Side-chain swaps in a minibinder for a ribosomal subunit interface protein

The target is a bacterial ribosomal subunit interface protein.

Target sequence: MEVFFNTDNNIEGKERIESYFSNKIKEDLSRFDDRVTRVEVHLSDENGDKGGANDKKCILEVRPQGLKPVAVSSQENTVEQAISGATKKMISSLTSLIGKLQNH

Starting binder sequence: MSKEEVMRRLREVDPDAADIAELADISPDLERVREAAEGMFENGIFSREVYELVVAYVDAVEEARQ

Backbone model:
Amino acid sequence: MEVFFNTDNNIEGKERIESYFSNKIKEDLSRFDDRVTRVEVHLSDENGDKGGANDKKCILEVRPQGLKPVAVSSQENTVEQAISGATKKMISSLTSLIGKLQNH
Amino acid sequence: MSKEEVMRRLREVDPDAADIAELADISPDLERVREAAEGMFENGIFSREVYELVVAYVDAVEEARQ
């Protein structure tokens, strides 16, 4: 499983965030390794230097084998929370969709 | 509908879908965004209205790039 980042340059600590969360996302999605070879991660700061609540957004996109592409979005106060929220949504979506294939 | 009107409608109906449609603004490959929208519709996550709005947004972005 490979994780690819498209991170807004306004996000502080971009290189460290990408390195740490690449490994975290691989670990969290590891049970899908047989269907998912590529995860695309889009990180943005919706307010830039202005600040504000819930201004960090993470979108995850995967193309699982045997399924159409799946994308999820989370917008939170921090990049860490946005990535965590999107990862949970992706796990839930993939678990449900793969469960449908196995039961039907 | 204008690009702005489509986005305004999307955010009223489905804010998560609006975030996904906005990928079109930064994507070099608009077909990836269309494929994701189609997948989300076929998977039952997007309603027909939401799917059509996302595609309309991508179409507007594509037209603006030409």

Nothing here is measured in a lab, and all structures and changes in binding are computed predictions.

Trial 1. What does R32L do to a binder whose Arg32 forms salt bridges with target Glu40 and Glu61 while lying against the like-charged Arg63?

Prediction: Affinity falls, and the starting design stays. The variant cannot be placed reliably on the target, so any reason is tentative, but a greasy leucine may be a poor neighbour for this charged patch.

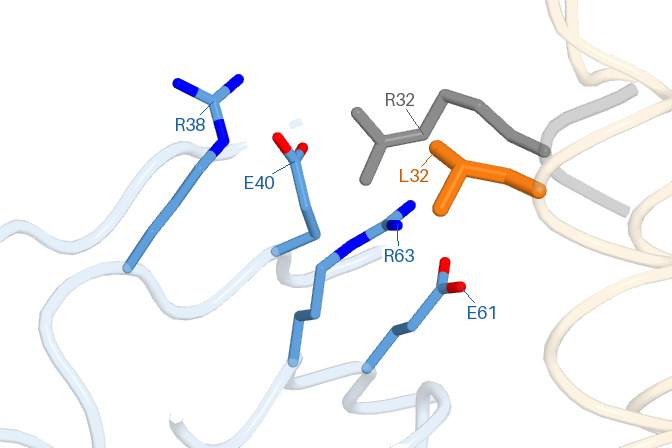
R32L, with the old side chain in gray, the new one in orange, and target Arg38, Glu40, Glu61 and Arg63 in blue. Here and below, any dashes link polar atoms that lie close in one sampled model; the text counts only contacts that most of the models share.

Trial 2. How does A36I fare in the binder's third helix, where little Ala36 rests against target Pro69?

Prediction: Affinity rises sharply, and the swap is kept. Ile36 lies against target Glu61, and its larger side chain probably fills space that alanine leaves empty. The gain comes even though binder Asp19 and Glu38 lose salt bridges.

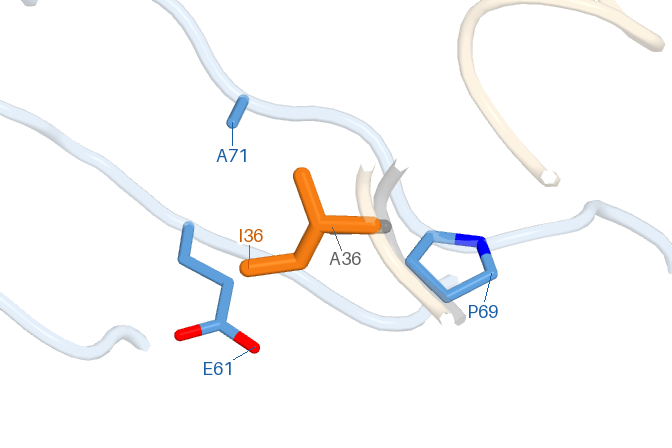
A36I beside target Glu61, Pro69 and Ala71.

Trial 3. Binder Asp16 has a backbone hydrogen bond with target Ser73 and a salt bridge to Lys89, while binder Glu42 leans on and pairs with target Lys68. What follows from D16N/E42D?

Prediction: Affinity falls, so neither swap is kept. Neutral Asn16 only grazes its former partners, and the shorter Asp42 retains the salt bridge but loses the packing. Either loss could be responsible.

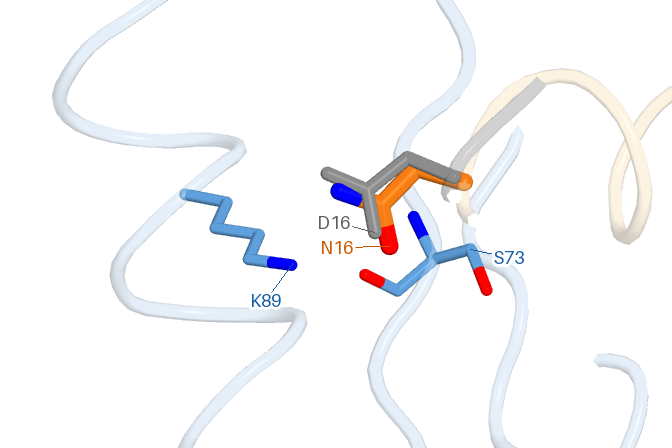
D16N with target Ser73 and Lys89.

Trial 4. What about M40N, where binder Met40 lies across Val70 and Ala71 on a target strand?

Prediction: Affinity rises, and M40N joins A36I in the best design so far. Asn40 hydrogen-bonds to the backbone of target Ala71, and binder Ile20 gains contact with target Val72. A short amide plausibly satisfies an exposed backbone group and lets the helices settle closer.

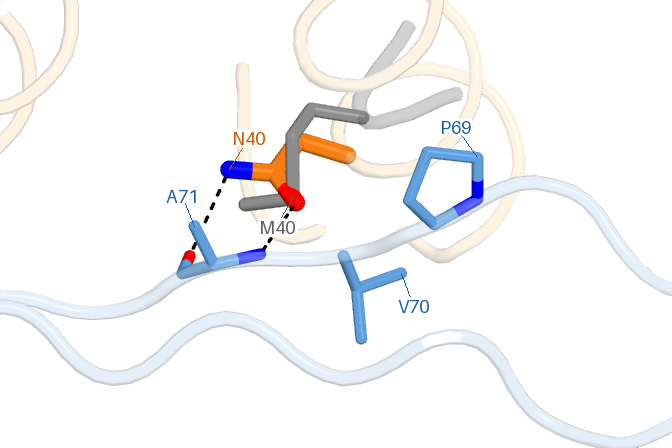
M40N near target Pro69, Val70 and Ala71.

Trial 5. Binder Glu38 now forms a salt bridge with target Lys68, and binder Asn40 has its bond to the target backbone. What does E38A/N40W do?

Prediction: Affinity falls steeply, and both swaps are dropped. No dependable bound arrangement emerges. Tryptophan may be too bulky for the spot asparagine occupies, though this trial cannot separate that from the loss of the glutamate.

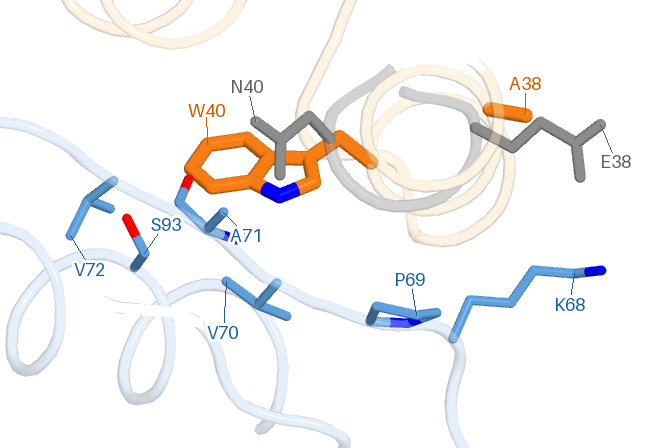
E38A/N40W with target Lys68 through Val72 and Ser93.

Trial 6. Binder Asp19, in the second helix, pairs with target Lys57 and hydrogen-bonds to Ser73, while binder Asn43 touches target Leu97. How does D19I/N43Y compare?

Prediction: Affinity rises, and both swaps carry forward. Ile19 trades polar bonds for contact with target Lys57, Ile59, Ser73 and Gln75. Tyr43 nestles among target Leu67, Lys68, Val70 and Leu97 and hydrogen-bonds to the Lys68 backbone. Both probably bury more surface, but neither can be credited alone.

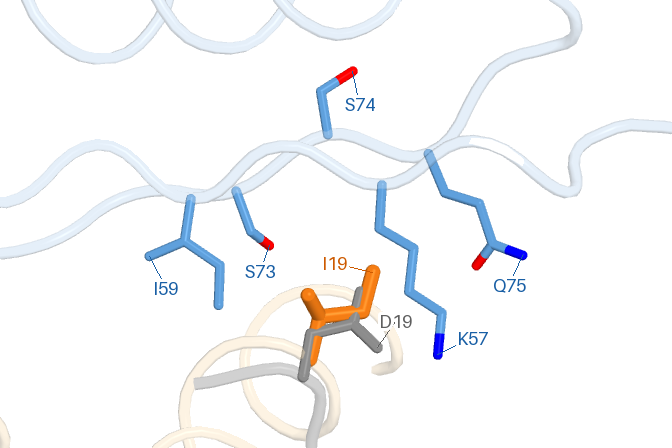
D19I among target Lys57, Ile59, Ser73 and Gln75.

Trial 7. What comes of I19W/I26T, given that binder Ile19 covers that patch of target strands and binder Ile26 just brushes target His42?

Prediction: A large fall in affinity rules the pair out. Trp19 reaches target Ala71 but leaves Gln75, and Thr26 has no lasting contact. Binder Ile20 loses its hold on target Ala71, and binder Asp16 loses its bonds to target Ser73 and Lys89. The big ring may displace its neighbours, although I26T could contribute.

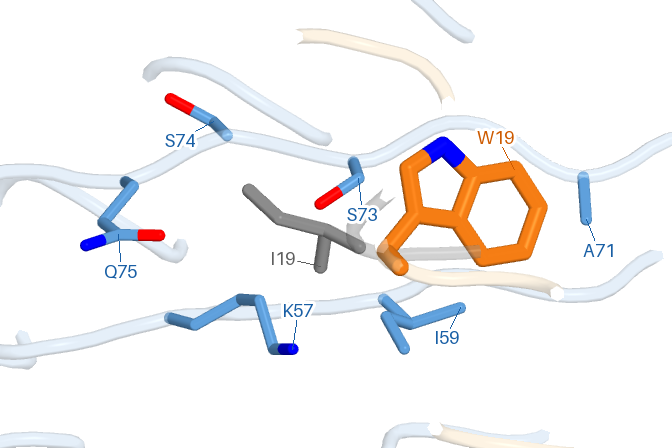
I19W with target Lys57, Ile59, Ala71, Ser73 and Gln75.

Trial 8. In the best design so far, binder Glu38 only skims target Lys68. Does reversing its charge with E38R matter?

Prediction: Affinity holds about level, and the swap is not adopted. Arg38 makes equally faint contact, suggesting that charge counts for little here.

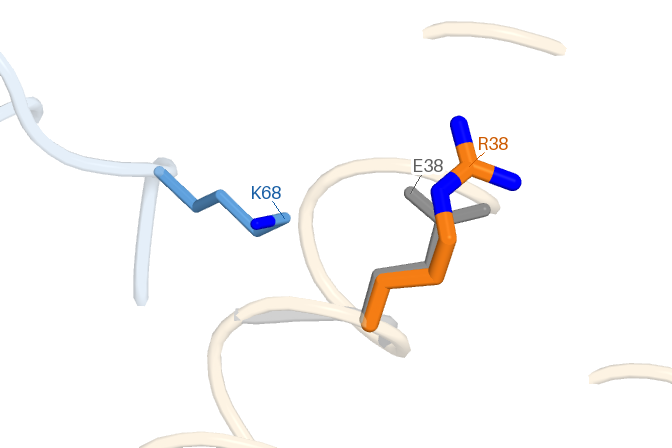
E38R next to target Lys68.

Trial 9. Binder Ile36 now sits against target Glu61, Pro69 and Ala71, with binder Glu38 at the fringe of target Lys68. What happens when I36V/E38D shortens both?

Prediction: There is little change in affinity, and the best design so far stands. Val36 reaches the same residues as isoleucine and Asp38 stays marginal, so the trimmed atoms appear dispensable.

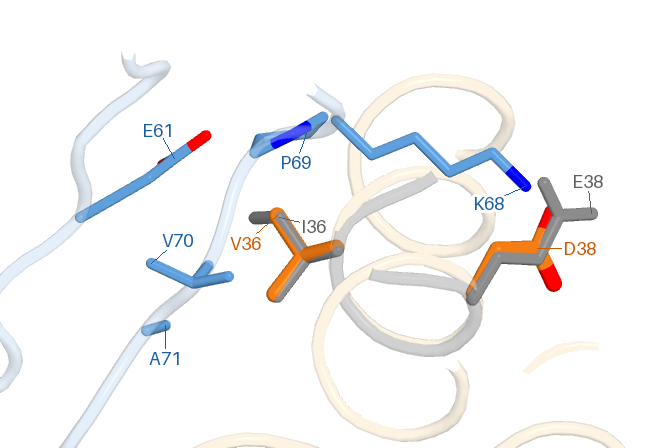
I36V/E38D with target Glu61, Lys68, Pro69 and Ala71.

Trial 10. Binder Ile19 contacts target Lys57, Ile59, Ser73 and Gln75. What is the effect of I19E?

Prediction: Affinity falls a long way, and isoleucine stays. Glu19 touches target Lys57 and Gln75 and hydrogen-bonds to Ser73, but it loses Ile59 and forms no salt bridge with the lysine. The likely cost is giving up hydrophobic contact while partly burying a charge.

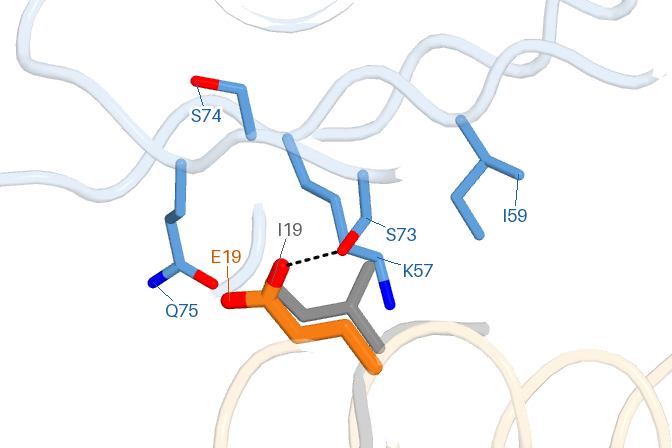
I19E facing target Lys57, Ile59, Ser73 and Gln75.

Trial 11. Binder Glu22 pairs with target Lys57 near the like-charged Glu46, and binder Glu35 rests on target Pro69. Where does E22W/E35M lead?

Prediction: Affinity falls, and both glutamates remain. Trp22 meets target Ser44 and Ile59, while Met35 still lies on Pro69. The lost salt bridge may outweigh the new packing, though the swaps are not tested separately.

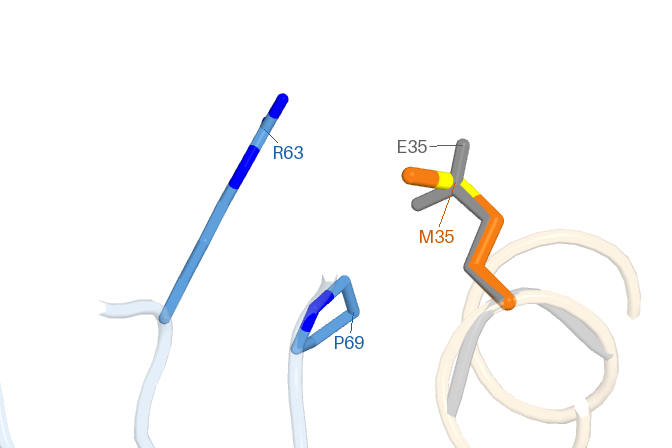
E35M beside target Arg63 and Pro69.

Trial 12. With binder Ile19 on the strand patch around target Ile59, and binder Glu35 on target Pro69, what does I19V/E35V bring?

Prediction: Affinity is essentially unchanged, and neither swap is taken up. Val19 gives up target Gln75 but keeps Lys57, Ile59 and Ser73, and Val35 keeps Pro69. A smaller branched hydrophobe seems to cover the important part of the patch.

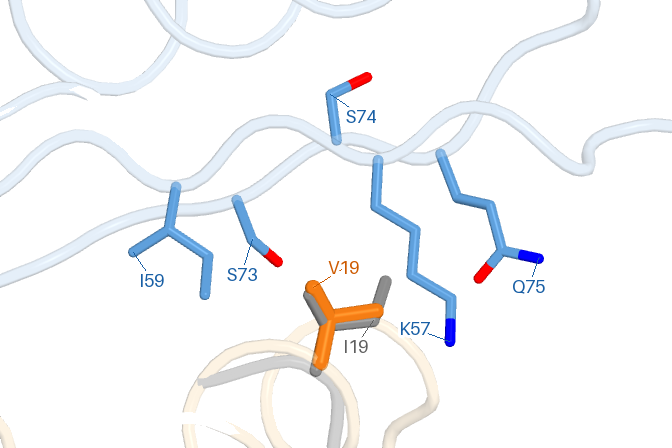
I19V with target Lys57, Ile59, Ser73 and Gln75.

Trial 13. Binder Arg32 is by now left with its salt bridge to target Glu61. How does R32T fare?

Prediction: Affinity stays much the same, and arginine is retained. Thr32 hardly reaches Glu61, so the bridge looks unnecessary in this design. The contrast with leucine in trial 1 could reflect threonine's small, polar side chain or the support of the swaps adopted since.

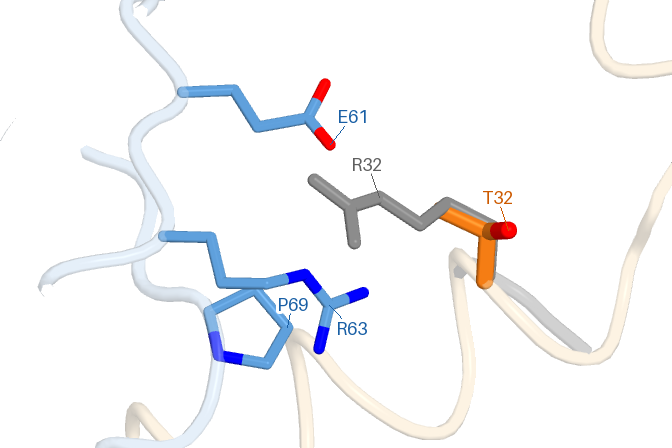
R32T near target Glu61, Arg63 and Pro69.

Trial 14. What if E38F puts an aromatic ring where binder Glu38 makes glancing contact with target Lys68?

Prediction: Affinity hardly moves, so the swap is left out. Phe38 does settle against Lys68, but binder Ile45 loses contact with target Ser93. The changes may offset each other, or both may be minor.

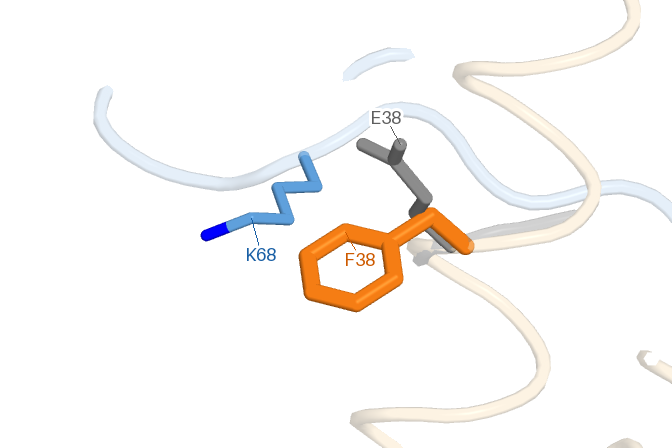
E38F alongside target Lys68.

Trial 15. Binder Glu38 is only loosely near target Lys68, and Arg48, in the binder's fourth helix, has no consistent target contact. What does E38D/R48E do?

Prediction: Affinity is about even with the best design so far, which stays. Asp38 remains peripheral and Glu48 finds no partner, probably because both lie outside the working interface.

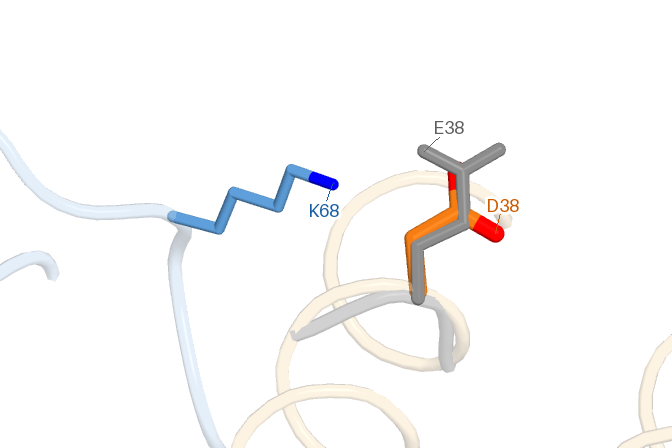
E38D with target Lys68.

Trial 16. How does I36V behave alone, where binder Ile36 meets target Glu61, Pro69 and Ala71?

Prediction: No clear shift in affinity appears, and isoleucine is kept. Valine preserves those contacts, as in trial 9, suggesting that either branched side chain fills the space.

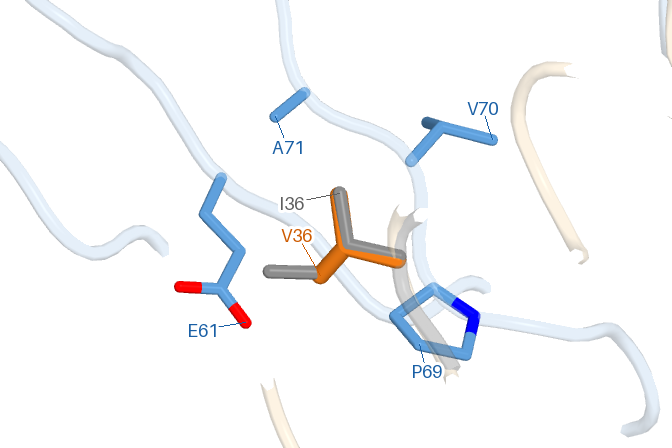
I36V against target Glu61, Pro69, Val70 and Ala71.

The best design overall comes from trial 6 and carries D19I/A36I/M40N/N43Y, with predicted affinity far above that of the start.

Final binder sequence: MSKEEVMRRLREVDPDAAIIAELADISPDLERVREIAEGNFEYGIFSREVYELVVAYVDAVEEARQ

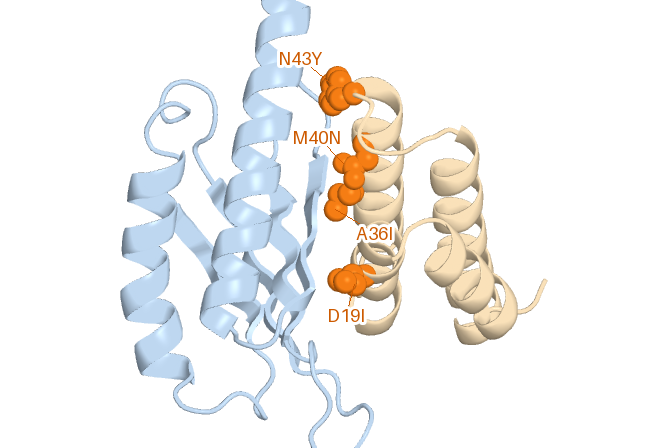
The whole final complex, with the target in pale blue, the binder in pale orange, and the side chains changed by D19I/A36I/M40N/N43Y as orange spheres.

The predictions favor a binder whose second and third helices fit closely against the target's strands. Binder positions 19 and 36 suit compact, branched hydrophobes, the first over target Lys57, Ile59 and Ser73 and the second over Glu61, Pro69 and Ala71. Isoleucine serves at both, and valine appears comparable. Lysine and glutamate have hydrocarbon stems, so a charged target residue need not call for a charged partner. At binder position 40, asparagine bonded to the target's Ala71 backbone is favored over methionine. Binder Tyr43 combines broad packing with another backbone hydrogen bond, though its benefit is seen only together with Ile19.

Around that core, the predictions favor keeping binder Asp16, Glu22 and Glu42 opposite target Lys89, Lys57 and Lys68, respectively, on the evidence of paired swaps. Binder position 38 accepts varied side chains, and position 32 tolerates threonine in the final design, although leucine lowers predicted affinity in the starting one. The main things to avoid are glutamate at 19, a side chain as small as alanine at 36 and, with less certainty because each comes with a second swap, tryptophan at 19 or 40.